# Reading a nanobody interface, mutation by mutation

The starting design is a 118-residue nanobody modelled against a polyketide cyclase/dehydrase/lipid transport protein from an unclassified Rhodococcus. All structures and binding effects here are computed, not measured.

Target sequence: MVATHKLSNSHITVSGRLSADRLAELAHYVAENAGSTAKIRFEGSQAGTISYSIRSWVGASMMTFDVHITNQGDCSSAKSKIDMFKTTQQTMFFIPVTPKQLLGYSMYKRFMEGLALAVRAEDPNADVQIIEQPQFV

Starting nanobody: QVQLVETGGGLVQPGGSLKLSCAASGSISSIDVLGWYRQAPGKQRELVATMWKDGTTYSEDSVKGRFTISRDNAKNTVYLQMNSLKPEDTAVYYCNAISLGFDIKEYWGQGTQVTVSS

Structure prediction before any mutation:
């Protein structure tokens, strides 16, 4: 069964005058400084895509997400995307009794909020949007 | 939790200088971005200058070369040195702090009035 969740297509978009390299530095800074009992770990980068995992305090992966950064001439953009995720749900007698929970989403949301503030601190006119939504079918 | 209080505003003649201070109630050594913003009557608040924890700074083009952001971590104070002031610099100046660590937070001061007039 493929897991689904109402927040699985949540993302941040950034468009502005910061270079692609600077956007990557800010994303990395926010990821490095986020967290309490959960951590955001850099997993690698390739072709303008930075990959992260959100891990529990014992190191178990709860979610992975990417930040796609593109250079568009005299401006650059970034967009995040949840790549893999896990859900939990309580059952009673094999019947669900709670809504599904998207593991690691609070940390993903903190990442998006932190990146928005970081970008605006150097590019106050950047177009920054945080969208919390399900994936379209 | 950080509280910010600006001082040093006032009336100054064109070409004059003024140094704004922003005293913080908590340590600013852990704050990721410190900044100064301004808002003229009837206009939107605009960024003037920011300083990152590592010392990297940004300044708006209209104030480059004239305004300098600095800080003193021991005094928990951030400064804005304003030189060669022009009437267009007249505004309320606000101190700002952004924490990007464990708890993402943004803090604002109450503002201090700067008036540049003959």
């Amino acid at each position: 069964m493929v897991a689904t969740h109402k927040l699985s297509n949540s993302h941040i978009t950034v468009s502005g005058r910061l270079s692609a390299d600077r956007l990557a530095e800010l994303a990395h800074y926010v990821a490095e400084n986020a967290g309490s009992t959960a951590k955001i770990r850099f997993e690698g980068s390739q072709a303008g895509t930075i990959s992260y995992s959100i891990r529990s305090w014992v190191g178990a992966s709860m979610m992975t997400f990417d930040v796609h950064i593109t250079n568009q001439g005299d401006c650059s953009s970034a967009k995040s995307k949840i790549d893999m995720f896990k859900t939990t749900q309580q059952t009673m007698f094999f019947i669900p009794v709670t809504p599904k929970q998207l593991l690691g989403y609070s940390m993903y949301k903190r990442f998006m909020e932190g990146l928005a503030l970081a970008v605006r601190a150097e590019d106050p006119n950047a177009d920054v949007q945080i969208i919390e939504q399900p994936q379209f079918v | 939790q950080v509280q910010l209080v600006e001082t040093g505003g006032g009336l100054v003649q064109p070409g004059g200088s003024l140094k704004l201070s922003c005293a913080a109630s908590g340590s600013i050594s852990s704050i990721d971005v410190l900044g100064w913003y301004r808002q003229a009557p009837g206009k939107q608040r605009e960024l003037v200058a920011t300083m990152w924890k590592d010392g990297t700074t940004y300044s708006e083009d209209s104030v480059k070369g004239r305004f300098t952001i600095s800080r003193d971590n021991a005094k928990n104070t951030v400064y804005l040195q304003m030189n060669s002031l022009k009437p267009e610099d007249t505004a309320v100046y606000y101190c700002n702090a952004i924490s990007l660590g464990f708890d993402i937070k943004e803090y604002w001061g109450q503002g201090t009035q700067v008036t540049v007039s003959s």

Numbering is sequential along each chain and follows no antibody scheme. The nanobody sits on a mostly helical surface. Its CDR1 meets target Tyr29, while CDR2 reaches from there to Glu122 and Arg17. CDR3 covers the target helix from Arg110 to Leu117 and the loop at Gly35 and Ser36, and framework Leu47 rests on target Pro124.

Each variant is built from and compared with the reference, meaning the best design so far. Only improvements carry forward.

## D32N and W52Y

Binder Asp32 lies against target Tyr29 and hydrogen-bonds to it. Binder Trp52 contacts Leu26, Tyr29, Ala118 and Glu122, hydrogen-bonding to the last. The D32N/W52Y variant is predicted to engage the target less strongly than the reference.

Asn32 bonds to target Asn33 and, through its backbone, to Tyr29. Tyr52 bonds to Arg22 and Glu122 but no longer covers Ala118. Reduced packing may outweigh the new bonds, though neither mutation can be blamed individually.

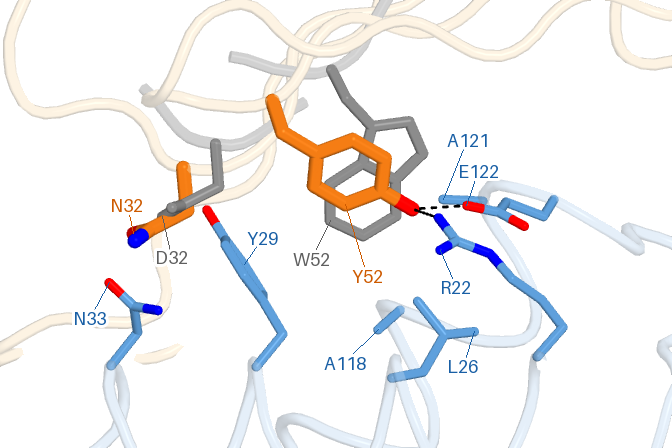
D32N and W52Y near target Tyr29, Asn33 and Glu122, with old side chains gray, new ones orange and target residues blue. Here and below, any dashes link polar atoms that lie close in one sampled model; the text counts only contacts that most of the models share.

## W52V

Binder Trp52 bridges the target helices bearing Tyr29 and Glu122. Engineered into the reference, W52V greatly loosens predicted binding.

The model finds no reliable placement for the nanobody. Valine is probably too short to span these helices, and its side chain cannot hydrogen-bond to Glu122.

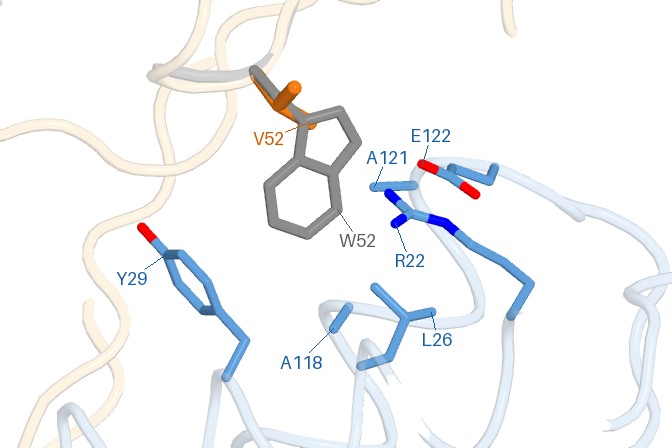
W52V laid onto the reference pose, near target Leu26, Tyr29 and Glu122.

## F102H

Binder Phe102 leans on target Gly35 and Ser36. The modelled interaction of the F102H variant keeps about the strength of the reference, which stays unchanged.

His102 still touches Ser36, and its backbone bonds to target Arg110. This loop contact seems to accept a more polar ring.

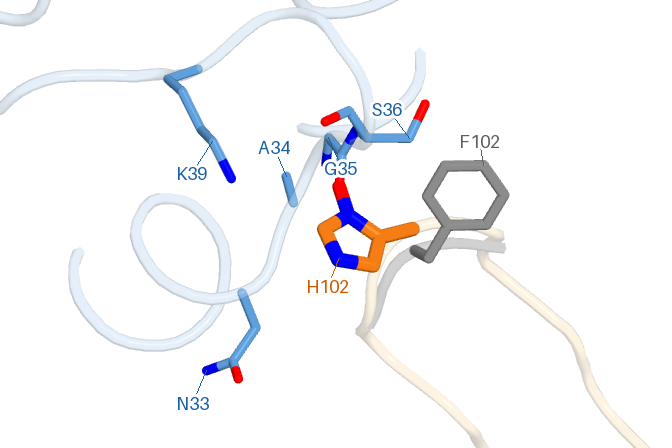
F102H beside target Gly35 and Ser36.

## W52L and F102W

Binder Trp52 lies between target Tyr29 and Glu122, and Phe102 against Gly35 and Ser36. Together, W52L and F102W render the nanobody a far less potent binder in the prediction.

No convincing bound arrangement emerges. Leucine, like valine, lacks a ring and a side-chain hydrogen-bond donor, which makes it a suspect, but the bulkier Trp102 could contribute.

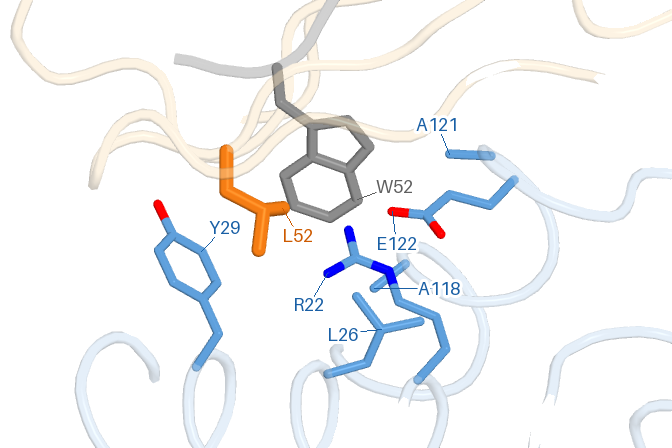
W52L among target Leu26, Tyr29 and Glu122.

## I104V

Binder Ile104 rests against target Arg110 and Gly114. The I104V variant is predicted to engage the target more strongly than the reference, and becomes the new reference.

Val104 keeps those partners and adds Glu113. Glycine leaves the helix backbone exposed, and a side chain shorter by one carbon may settle against it more comfortably.

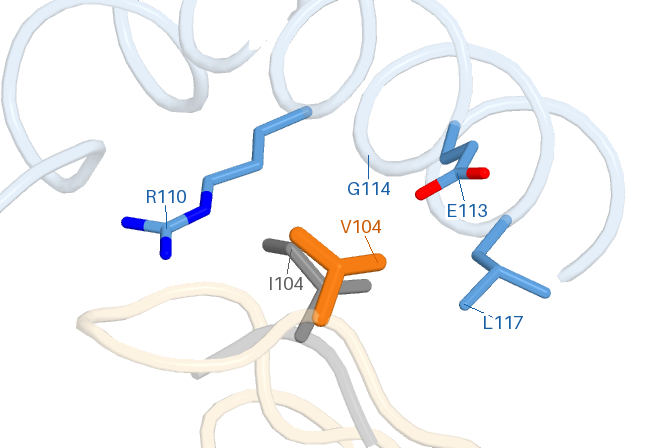
I104V against target Arg110, Glu113 and Gly114.

## Y58E and F102L

Binder Tyr58 hydrogen-bonds to target Arg17 and touches Glu122. Binder Phe102 touches Ser36 and bonds through its backbone to Arg110. Introducing Y58E and F102L sharply loosens computed binding.

Leu102 preserves the old contacts, whereas Glu58 loses the Arg17 bond and remains beside Glu122. Repulsion between the glutamates is a plausible cause, although Y58E is not tested alone.

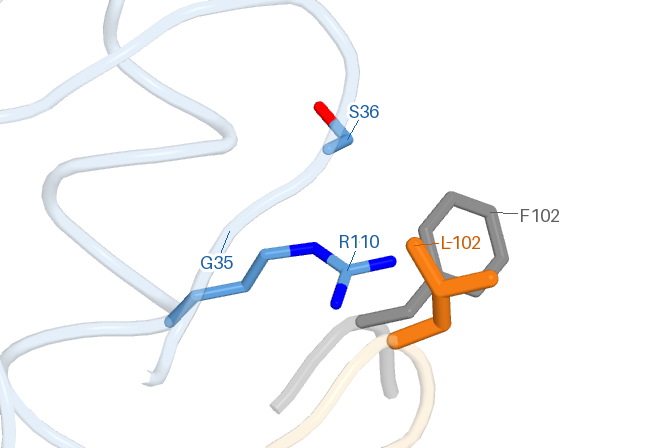
F102L near target Gly35, Ser36 and Arg110.

## V104Y

Binder Val104 sits against target Arg110, Glu113 and Gly114. The predicted interaction of the V104Y variant loses much of the reference's strength.

The nanobody cannot be placed with confidence. A large ring may be hard to accommodate so close to the helix.

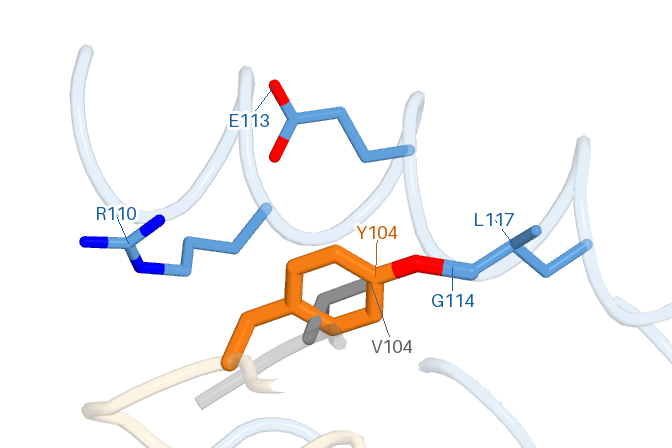
V104Y by target Arg110, Glu113 and Gly114.

## D103Y

Binder Asp103 only grazes target Arg110. D103Y leaves the nanobody's expected binding potency about the same and is not kept.

Tyr103 makes no lasting contact with the target, which probably explains why changing both charge and size matters so little.

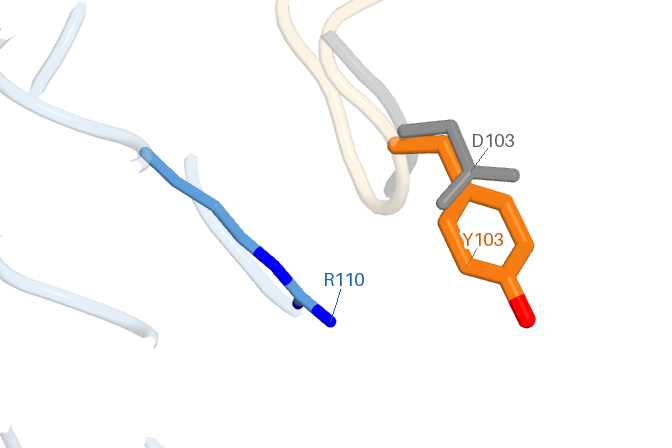
D103Y with target Arg110.

## W52S

Binder Trp52 contacts target Leu26, Tyr29, Ala118 and Glu122. The W52S variant is modelled to engage the target far less strongly than the reference.

Its binding geometry is uncertain. Serine can hydrogen-bond, but presumably lacks the reach and surface to replace a ring here.

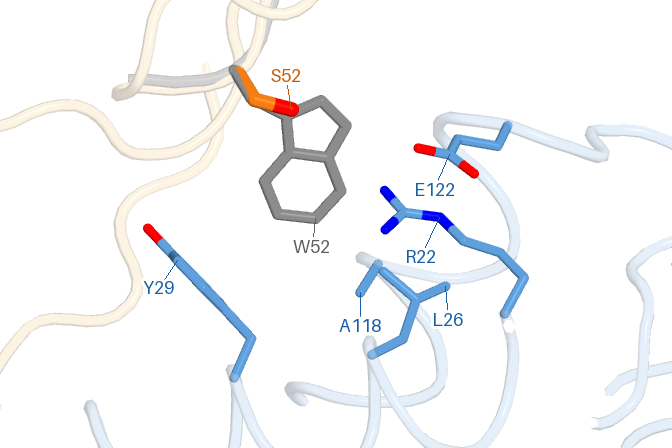
W52S overlaid on the reference pose, among target Leu26, Tyr29 and Glu122.

## D32G

Binder Asp32 touches and hydrogen-bonds to target Tyr29. Built into the reference, D32G severely loosens predicted binding.

The model offers no dependable complex. Glycine removes the side chain and adds backbone freedom, so it may both sacrifice the Tyr29 contact and unsettle CDR1.

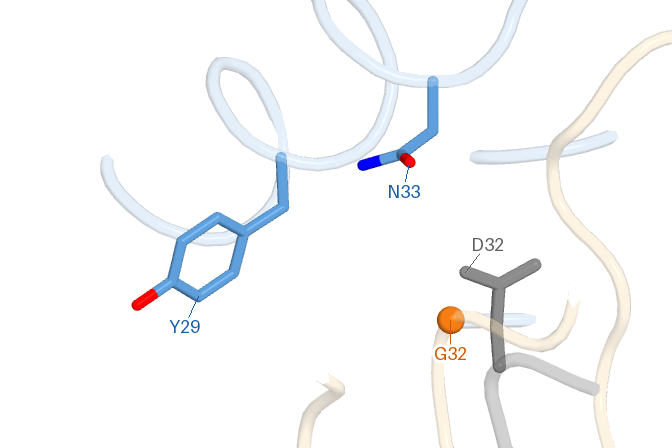
D32G near target Tyr29 and Asn33.

## Y58V

Binder Tyr58 bonds to target Arg17 and lies against Glu122. The computed interaction of the Y58V variant gains strength, so Y58V joins I104V in the reference.

Val58 gives up the Arg17 bond and merely brushes Glu122. However, framework Tyr37 now meets target Ala121 and Pro124, taking over from binder Thr50 in bonding to the Ala121 backbone. A smaller, uncharged residue may let the framework sit better. Notice that the gained contacts lie away from the mutation itself.

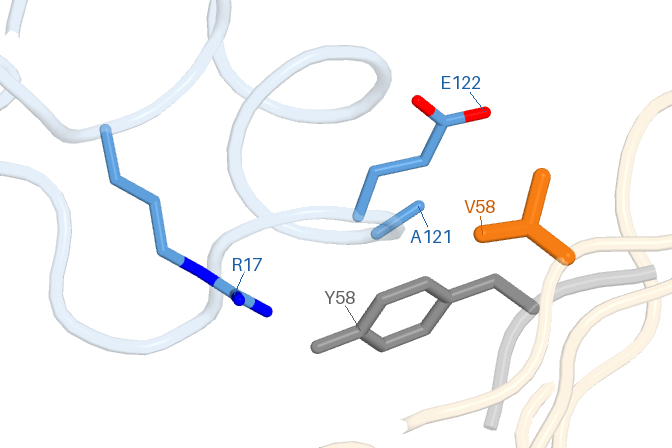
Y58V with target Arg17, Ala121 and Glu122.

## V104Y alongside Val58

Binder Val104 now contacts target Arg110, Glu113, Gly114 and Leu117. In this background, V104Y renders the nanobody less potent in predicted binding.

Tyr104 retains those partners and bonds to the Arg110 backbone, but binder Ile98 loses Leu117 and Gln44 loses Asn125. The ring seems to fit only at a cost elsewhere.

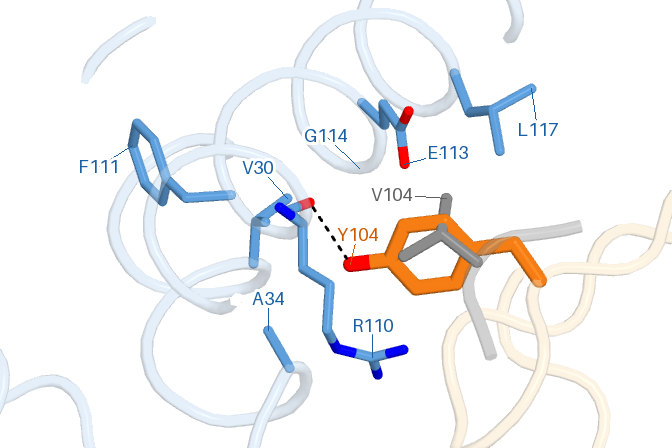
V104Y against target Arg110, Gly114 and Leu117.

## W52V and G101V

Binder Trp52 spans target Tyr29 and Glu122, while Gly101 skims Asn33, Ala34 and Gly35. The W52V/G101V variant is expected to engage the target far less strongly than the reference.

No trustworthy pose results. W52V alone was similarly damaging earlier, so this says little about Val101.

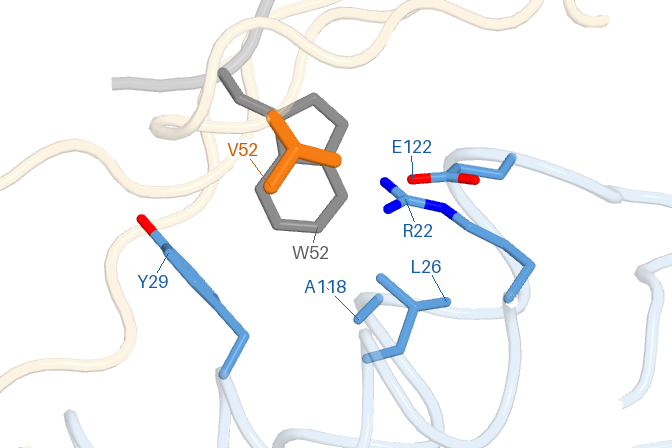
W52V near target Leu26, Tyr29 and Glu122.

## I98V and E106Q

Binder Ile98 and Glu106 both touch target Leu117. Engineered into the reference, I98V and E106Q loosen modelled binding.

Both replacements still reach Leu117. Elsewhere, binder Tyr37 returns the Ala121 backbone bond to Thr50, and Gln44 loses its bond to Asn125. The local contacts do not explain the decline, and the mutations' effects are not separated.

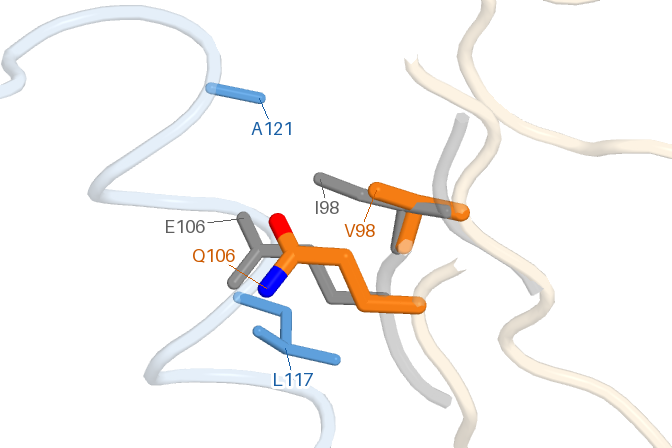
I98V and E106Q beside target Leu117 and Ala121.

## I98S

Binder Ile98 rests on target Leu117. The predicted interaction of the I98S variant roughly keeps the strength of the reference, which retains isoleucine.

Ser98 hardly reaches Leu117, but binder Leu100 picks up that contact and may compensate. This tolerance suggests, without proving, that E106Q contributed to the preceding loss.

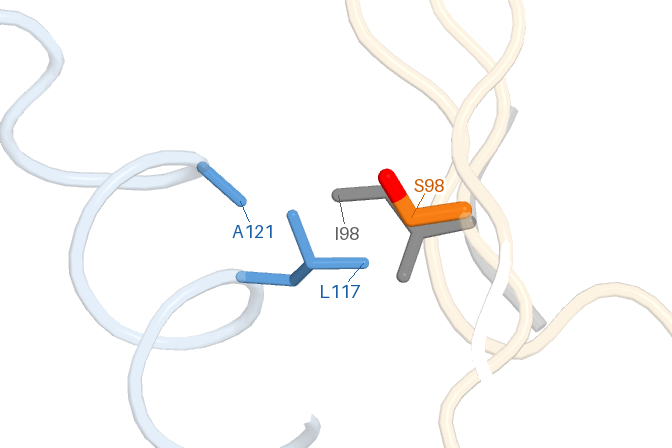
I98S beside target Leu117 and Ala121.

## L100W

Binder Leu100 lies between target Tyr29 and Gly114. L100W makes the nanobody a less potent binder in the model.

Trp100 keeps Tyr29 and reaches Val30 and Ala118, but leaves Gly114. The rigid ring may fit between the helices less well than leucine does, despite its larger surface.

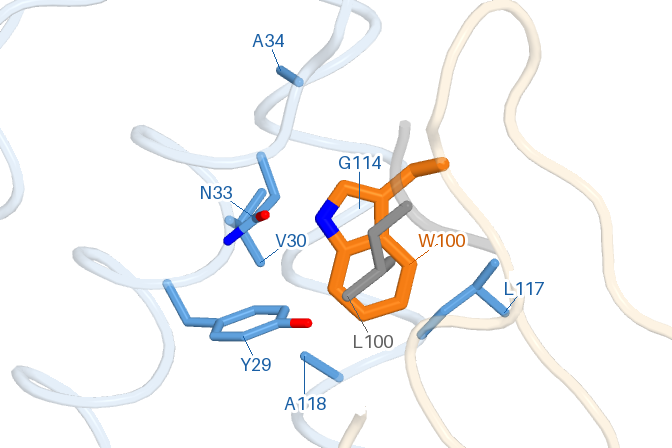
L100W among target Tyr29, Val30, Gly114 and Ala118.

## V33I and W52Y

Binder Val33 makes only glancing contact with target Ala121. Binder Trp52 covers Leu26, Tyr29 and Ala118 and bonds to Glu122. The V33I/W52Y variant is predicted to engage the target more strongly than the reference, and replaces it.

Tyr52 keeps Leu26, Tyr29 and the Glu122 bond, while Ile33 reaches Tyr29 and Ala118. Compare D32N/W52Y, where Tyr52 also gave up Ala118. Here the longer Ile33 plausibly fills the space left by the smaller ring, though the gain can be credited only to the pair.

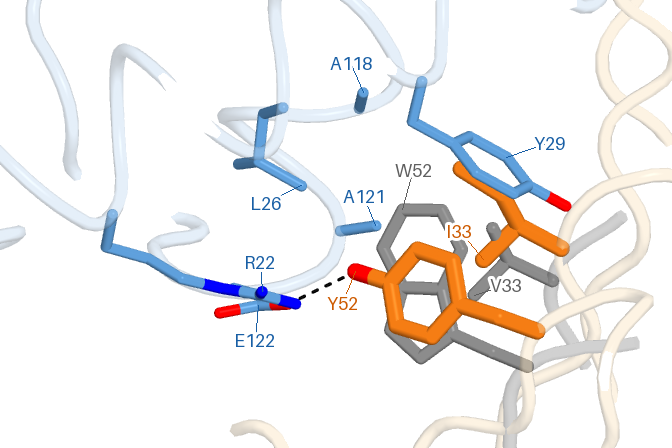
V33I and W52Y near target Tyr29, Ala118 and Glu122.

## The final design

The best design carries V33I, W52Y, Y58V and I104V. It is predicted to bind far better than the start, with a confidently modelled interface.

Final sequence: QVQLVETGGGLVQPGGSLKLSCAASGSISSIDILGWYRQAPGKQRELVATMYKDGTTVSEDSVKGRFTISRDNAKNTVYLQMNSLKPEDTAVYYCNAISLGFDVKEYWGQGTQVTVSS

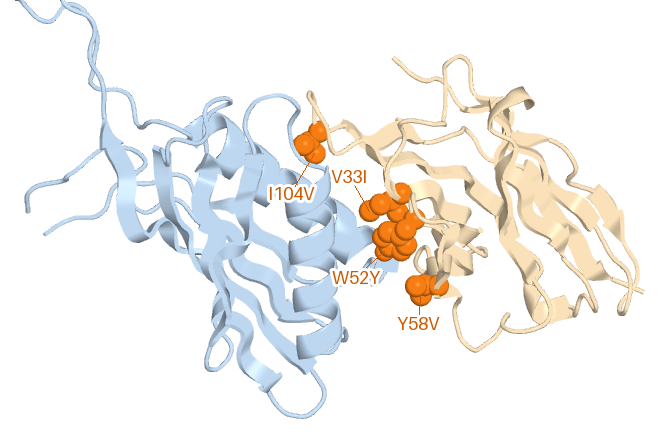
The final complex, with the target pale blue, the binder pale orange and the mutated side chains as orange spheres.

## What this target wants

The predictions favor a cluster around target Tyr29: Asp at binder position 32, Leu at 100, and at 52 an aromatic residue that can hydrogen-bond to target Glu122. Tryptophan serves there, as does tyrosine paired with Ile33.

They also favor compact valines at binder positions 104, against the target helix near Arg110, and 58, with framework Tyr37 meeting target Ala121. Binder Glu106 is tentatively worth keeping, while Ser98, His102 and Tyr103 are each tolerated without gain.

The predictions argue against small or aliphatic residues at 52, glycine at 32, large rings at 100 or 104, and probably a negative charge at 58 beside target Glu122.